# Side-chain replacements in a minibinder for a Campylobacter jejuni protein

The target is a PIN-like domain-containing protein from Campylobacter jejuni.

Target sequence: MRAYLIDAENINLDHFFNQYHFDKKDKKSVFYLVGNANIHFSFHSLSFLCKHKFKIHTFTQVSKDYADKIILTLLGTISKKPKIKKIFIVSNDKIFDHLEYIRISFKKNIKLVKFNNQTNPPATPKPSKIEVYFSKNKENILALKNQAQNKADFHNLLAKNHSCGAEIYAFIKEKYPKWLKAFNDKENTKNV

Starting minibinder sequence: DAHRLMFLFLQISFAEDPARIRRLKRQFMEVFDRVKAELGPLSDTHIPRLPGPEMAERARAAN

Computed backbone of the complex, before any changes:
Amino acid sequence: MRAYLIDAENINLDHFFNQYHFDKKDKKSVFYLVGNANIHFSFHSLSFLCKHKFKIHTFTQVSKDYADKIILTLLGTISKKPKIKKIFIVSNDKIFDHLEYIRISFKKNIKLVKFNNQTNPPATPKPSKIEVYFSKNKENILALKNQAQNKADFHNLLAKNHSCGAEIYAFIKEKYPKWLKAFNDKENTKNV
Amino acid sequence: DAHRLMFLFLQISFAEDPARIRRLKRQFMEVFDRVKAELGPLSDTHIPRLPGPEMAERARAAN
Repeated sequence: MRAYLIDAENINLDHFFNQYHFDKKDKKSVFYLVGNANIHFSFHSLSFLCKHKFKIHTFTQVSKDYADKIILTLLGTISKKPKIKKIFIVSNDKIFDHLEYIRISFKKNIKLVKFNNQTNPPATPKPSKIEVYFSKNKENILALKNQAQNKADFHNLLAKNHSCGAEIYAFIKEKYPKWLKAFNDKENTKNV
Repeated sequence: DAHRLMFLFLQISFAEDPARIRRLKRQFMEVFDRVKAELGPLSDTHIPRLPGPEMAERARAAN
């Protein structure tokens, strides 16, 4: 069995799971993901991890060194497991450089995996993706709008029919506020 | 469904019993397939969020 200790504060998980070349021996891998509670996972990463054993170690303090401490603690713990034949530390952090003492002391095959951490523009939280979804599903969303009795009912219908319902509602509130004004049946004033 | 998906994901992470892990993974994949189909192209870029600390603690306690 192989173990991967992944520094999610340092490594883009979705980039790693999409581009890293796993071989056939990785079918029996266990993945230890360490990072802030705000870790994000693409659907690809979720599907991949679900095919394997995985453990998530999150923390609320924002500290890069805190993830390193957890990874080193996990390294000591999993190095005692005879089923784990090879350990990969996935991080670009220099604190993991020079592992020779650890390899000798733990008598374990430990490999450092440095990964080209192309931290691209923060596209992950950008609302542009919700705009594409809205455009594709506009007919259904409009049908829910026409079915709804009021804003609260529309919000509930969106949440019931779409997994991203809250995001759709927020998008409409920002970009298409006229849709929501129609529910109040009062544009609130007589100004035409 | 996205919140249920990520709640199940954390439950799998905390579970130790192999039979429970298998059942949770089945439930996870059913929700996963439904959410992915609903999102269509957005599934390539939409990223579900992990539950907050309170929900994460509930997921841990459910084990």

All structures and outcomes here come from computed predictions, and none from measured affinities.

## Step 1. Ile12Trp

What does Ile12Trp do to predicted binding? Decline.

Ile12, in the binder's first helix, rests against target Phe54. Tryptophan also reaches Cys50, and new packing appears nearby. However, binder Lys25 loses its packing and hydrogen bond with Cys50, and binder Ser13 loses its hydrogen bond to the backbone of target Ile56. The large ring probably crowds out these interactions. The starting sequence remains the working design.

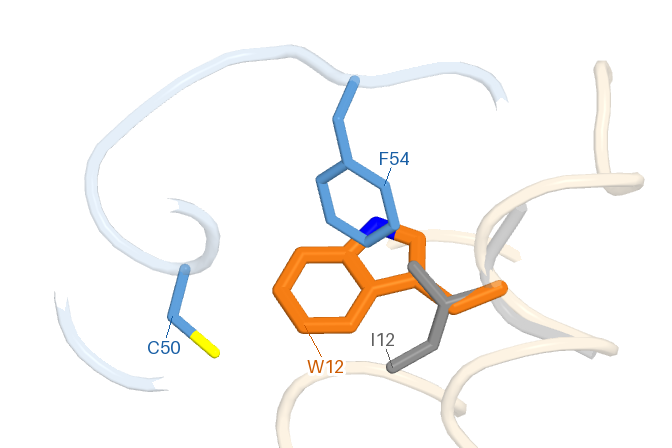
Ile12Trp beside target Cys50 and Phe54, with the old side chain in gray, the new one in orange and target residues in blue. Only one of the repeated predictions is pictured each time, with dashes for its possible hydrogen bonds; the description keeps to bonds found in a majority of the models.

## Step 2. Thr45Ser

Is the Thr45Ser variant predicted to bind more tightly than the working design? No, it is essentially unchanged.

Thr45, in the binder's third helix, touches target Lys129. Serine, a methyl group smaller, makes no lasting contact, so that touch seems to contribute little. Thr45 stays.

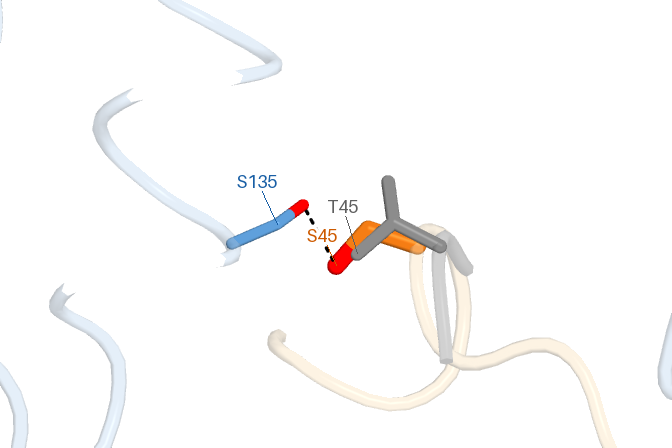
Thr45Ser near target Ser135, with the old binder overlaid on the new pose.

## Step 3. Ile47His

With Ile47His, is modelled binding stronger or weaker? Stronger.

In the loop after the binder's third helix, Ile47 lies against target His40 and Phe41, whereas histidine lies against Phe41 and Ser42. Next door, binder Pro48 gains a backbone-to-backbone hydrogen bond with Phe41, and farther off, binder Phe28 picks up target Leu46. A more polar residue may let the binder's loop settle better against this partly polar target loop. His47 enters the working design.

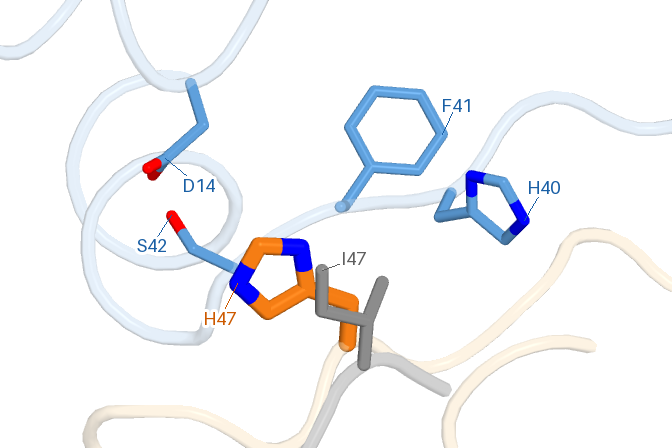
Ile47His with target Asp14, His40, Phe41 and Ser42, the old binder overlaid on the new pose.

## Step 4. His47Ser

What is the expected effect of His47Ser on binding? Next to none.

Serine only grazes target Asp14, His40, Phe41 and Ser42, and binder Pro48 slips off target Leu46. Since a small polar residue does about as well as histidine, the previous gain may owe more to removing the branched, hydrophobic isoleucine than to adding a ring. The working design keeps His47.

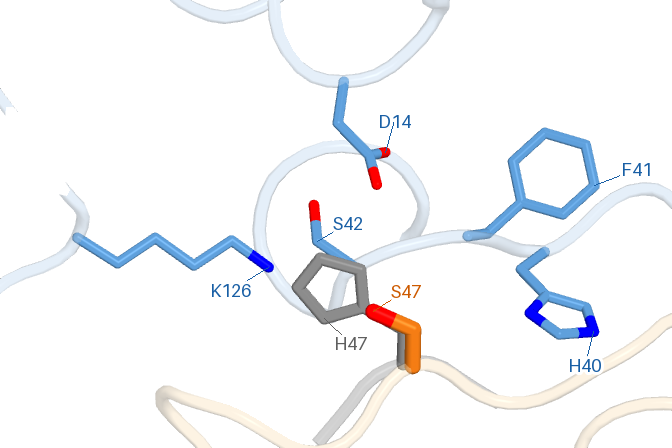
His47Ser with target Asp14, His40, Phe41, Ser42 and Lys126.

## Step 5. Leu10Met

Does Leu10Met tighten predicted binding? No, it stays about the same.

Leucine and methionine at this position in the binder's first helix both meet Ile56, on a target strand. They are similar in size and both hydrophobic, which appears to be enough here. Leu10 is retained.

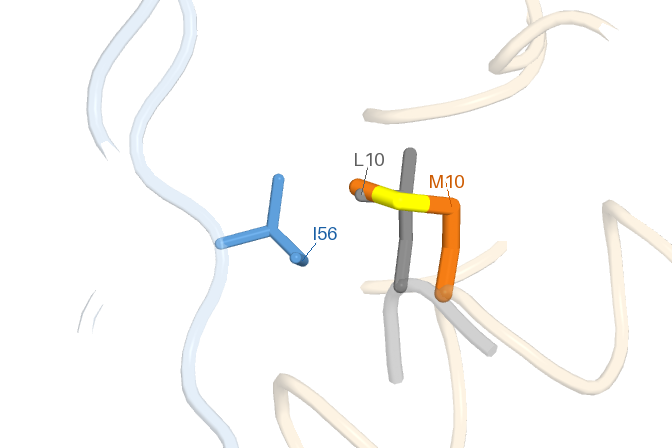
Leu10Met next to target Ile56.

## Step 6. Val35Phe

Stronger or weaker: which describes computed binding for Val35Phe? Neither; it is about equal.

Val35, in the binder's second helix, sits against target Phe43. Phenylalanine meets the same ring and finds no new partner. There seems to be room for the extra bulk but no reward for it, and Val35 stays.

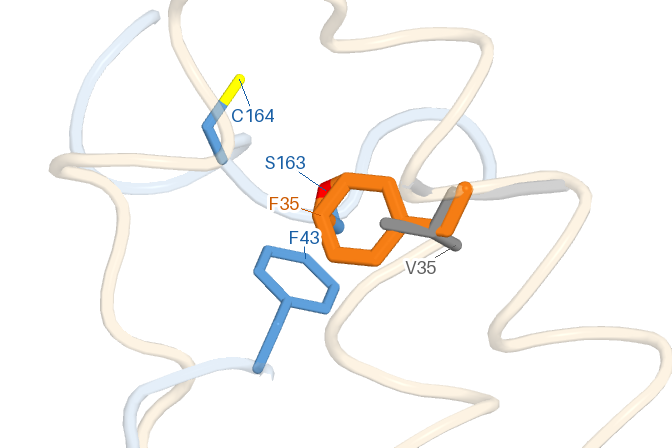
Val35Phe with target Phe43, Ser163 and Cys164, the old binder overlaid on the new pose.

## Step 7. Leu42Tyr

What change in binding is predicted for Leu42Tyr? Hardly any.

In the working design, Leu42 of the binder's third helix has no consistent partner. Tyrosine reaches target Ser135, but resting a ring on a small polar side chain probably buries little hydrophobic surface. The replacement is not carried forward.

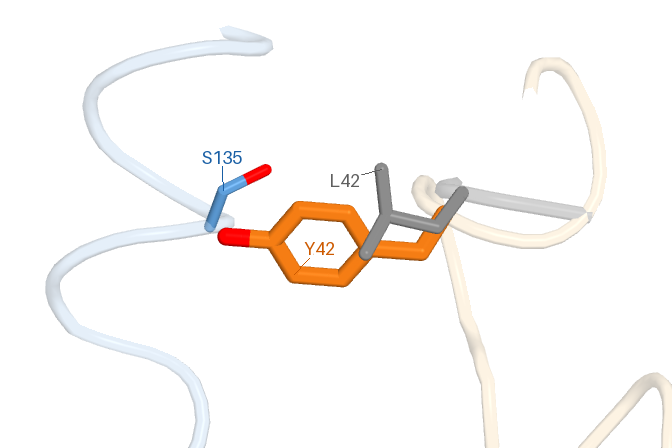
Leu42Tyr near target Ser135, with the old binder overlaid on the new pose.

## Step 8. Phe14Tyr

Should the Phe14Tyr variant hold the target more tightly? No, modelled binding is essentially unchanged.

At the end of the binder's first helix, either ring merely brushes target Lys55 and Ile56, so the added hydroxyl likely has little to act on. Elsewhere, binder Leu42 meets target Tyr133 and binder His46 hydrogen-bonds to target Glu167, without a net benefit. Phe14 remains.

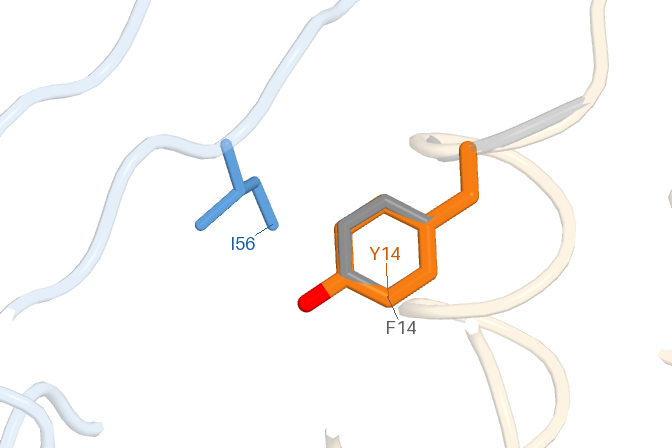
Phe14Tyr beside target Ile56.

## Step 9. Phe28Val

Does Phe28Val make predicted binding stronger or weaker? Much weaker.

From the binder's second helix, Phe28 covers Leu46 and Cys50 on a target helix. The valine variant cannot be placed reliably on the target, so its contacts are unknown. Valine is plausibly too short to fill the ring's space, and it is also less favorable in a helix. Phe28 stays.

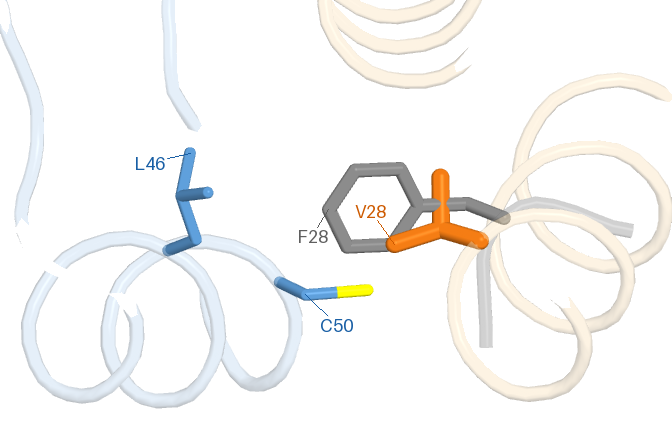
Phe28Val with target Leu46 and Cys50, the variant overlaid on the earlier design's pose.

## Step 10. Lys25Glu

How would you sum up the computed effect of Lys25Glu on binding? A steep decline.

Lys25, also in the binder's second helix, lies along target Cys50 and hydrogen-bonds to the backbone of Cys50 and His52. Carbonyl oxygens at the end of a helix suit a positively charged donor. Glutamate cannot donate those bonds and would likely be repelled, though the variant yields no trustworthy pose to check this against. Lys25 is kept.

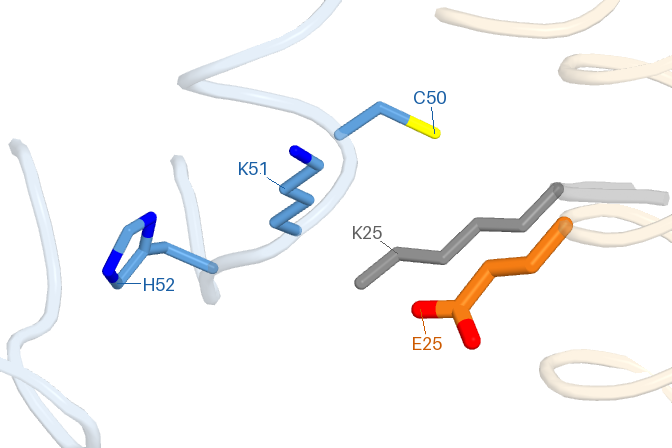
Lys25Glu with target Cys50, Lys51 and His52, the variant overlaid on the earlier design's pose.

## Step 11. Lys25Met

Is tighter binding expected from Lys25Met? No; the prediction is far weaker.

Again no dependable pose emerges. Methionine resembles lysine's long, flexible stem but lacks the amino group that bonds to target Cys50 and His52. Because a neutral side chain also fares badly, the loss of that charged donor is a likelier shared cause than repulsion. The working design is unchanged.

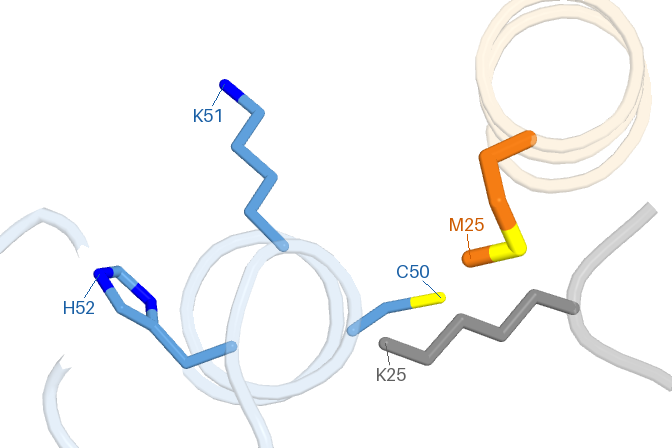
Lys25Met with target Cys50, Lys51 and His52, the variant overlaid on the earlier design's pose.

## Step 12. Ile12Val

Which word fits modelled binding after Ile12Val, stronger or weaker? Neither; it is about the same.

Valine keeps the binder's contact with target Phe54 despite being a carbon smaller. Taken with the tryptophan result, this suggests that a compact hydrophobic side chain suffices here and a bulky one interferes. Ile12 stays.

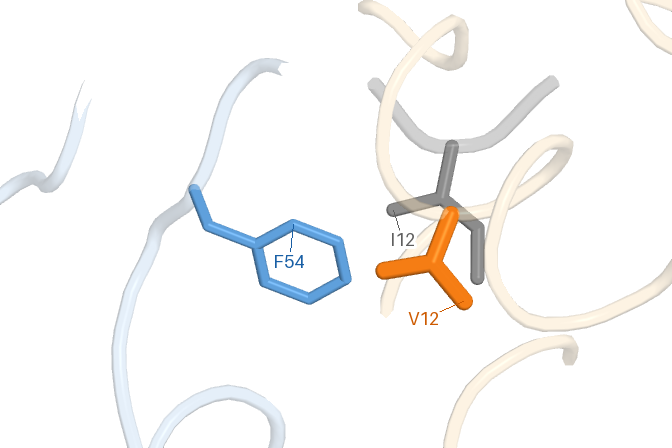
Ile12Val against target Phe54.

## Step 13. Pro48Phe

What is the predicted consequence of Pro48Phe for binding? Improvement.

Pro48, in the binder's loop, touches target Phe43 and Leu46 and shares a backbone hydrogen bond with Phe41. Phenylalanine preserves all of this. Binder Leu50 also gains target Thr58, while binder Phe32 gives up Leu46. With the partners of position 48 unchanged, the benefit may come from a larger ring filling the hydrophobic patch more fully, or from a loop freed of proline's constraint. Phe48 joins His47 in the working design.

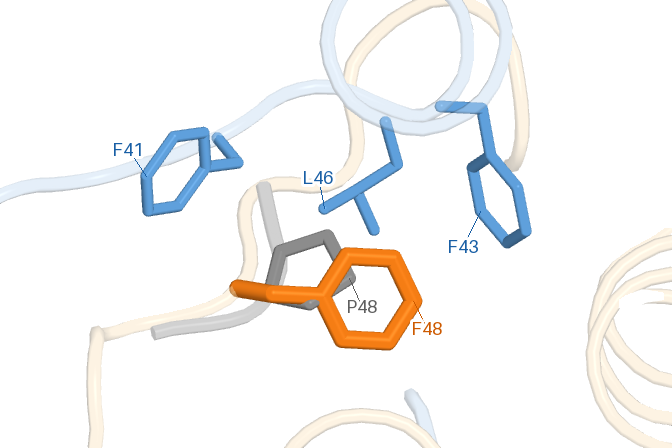
Pro48Phe with target Phe41, Phe43 and Leu46, the old binder overlaid on the new pose.

## Step 14. Phe28Lys

Does the Phe28Lys variant bind more tightly in the model? No; it is predicted to bind much more weakly.

Lysine still touches target Cys50 but not Leu46. Binder Lys25 loses its bond to the His52 backbone, and binder Met29 leaves Cys50. New contacts from binder Phe9 to Cys50 and from binder Glu38 to target Ser163 do not compensate. Short valine and charged lysine both fare badly, which points to a need for hydrophobic bulk. Phe28 is retained.

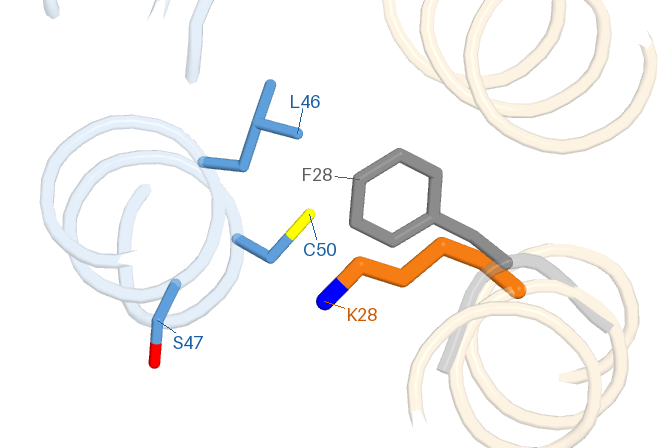
Phe28Lys with target Leu46, Ser47 and Cys50.

## Step 15. Met6Ala

Is expected binding stronger or weaker with Met6Ala? Far weaker.

Met6 extends from the binder's first helix to target Phe41 and Leu46. Alanine reaches neither, and binder His47 also loses target Ser42. Alanine suits helices well, so a gap in the hydrophobic packing is the likely cause. Met6 stays.

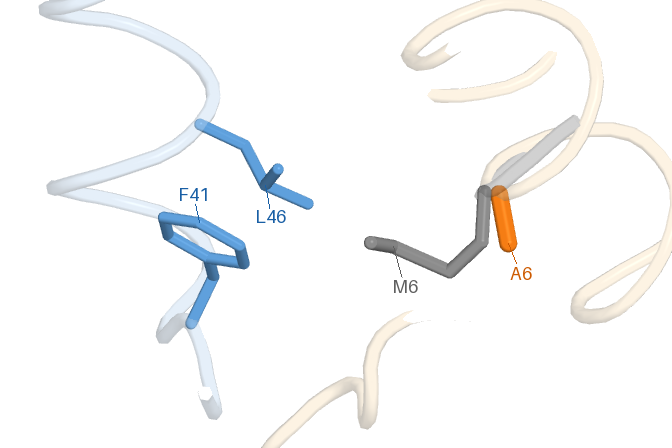
Met6Ala with target Phe41 and Leu46.

## Step 16. Phe9Tyr

What does Phe9Tyr amount to for computed binding? A large decline.

Phe9, in the binder's first helix, nestles among target Phe41, Leu46, Leu49, Phe54 and Ile56. Tyrosine touches the same residues, so the contacts alone do not explain the drop. Its hydroxyl is probably costly to bury in this nonpolar pocket without a hydrogen-bond partner. Phe9 is kept.

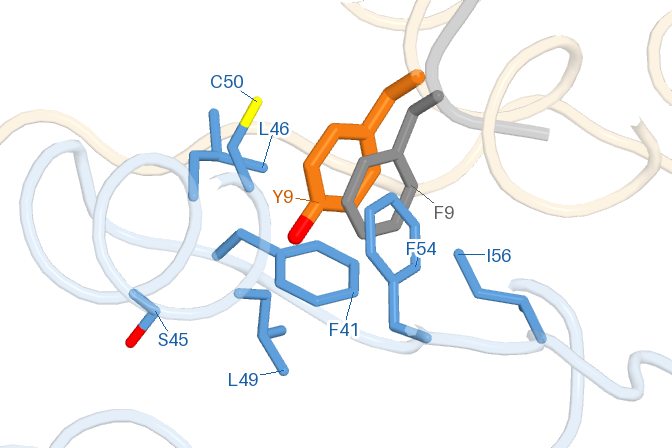
Phe9Tyr among target Phe41, Leu46, Leu49, Phe54 and Ile56.

## Step 17. Leu42Lys

Is Leu42Lys predicted to strengthen the binder's hold? No, it makes essentially no difference.

In the current working design, binder Leu42 touches target Ile130 and Cys164. Lysine keeps no regular contact. As with tyrosine, the outcome hardly moves, suggesting that this position is peripheral. Leu42 remains.

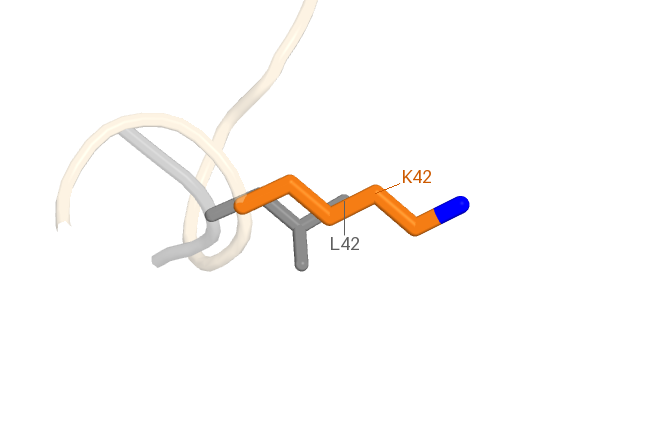
Leu42Lys, with the old binder overlaid on the new pose and no target residue close enough to draw.

## What the predictions favor against this target

The best design overall carries Ile47His+Pro48Phe. Its interface is modelled with confidence, and it is predicted to bind far better than the starting sequence.

Final sequence: DAHRLMFLFLQISFAEDPARIRRLKRQFMEVFDRVKAELGPLSDTHHFRLPGPEMAERARAAN

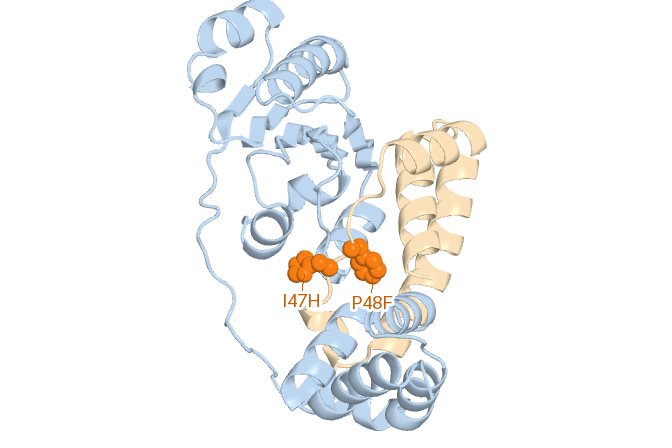
The whole final complex, with the target in pale blue, the binder in pale orange and the replaced side chains at positions 47 and 48 as orange spheres.

The predictions favor close nonpolar packing on the target surface formed by Phe41, Phe43, Leu46, Leu49, Cys50, Phe54 and Ile56. On the binder, that means a long hydrophobic side chain at 6, phenylalanine without an added hydroxyl at 9, and large hydrophobic rings at 28 and 48. Position 12 does best with a compact residue such as isoleucine or valine.

Polar contacts border this core. Binder position 25 favors lysine, apparently for its bonds to the backbone of target Cys50 and His52. Position 47 favors histidine or serine over isoleucine, and in the final model its neighbors Phe48 and Leu50 form backbone hydrogen bonds with target Phe41 and Ile39, respectively.

Binder positions 10, 14, 35, 42 and 45 tolerate the replacements tried but gain nothing from them. The predictions argue against shrinking 6 or 28, adding polar groups at 9 or 28, crowding 12 with tryptophan, and removing the charged donor at 25.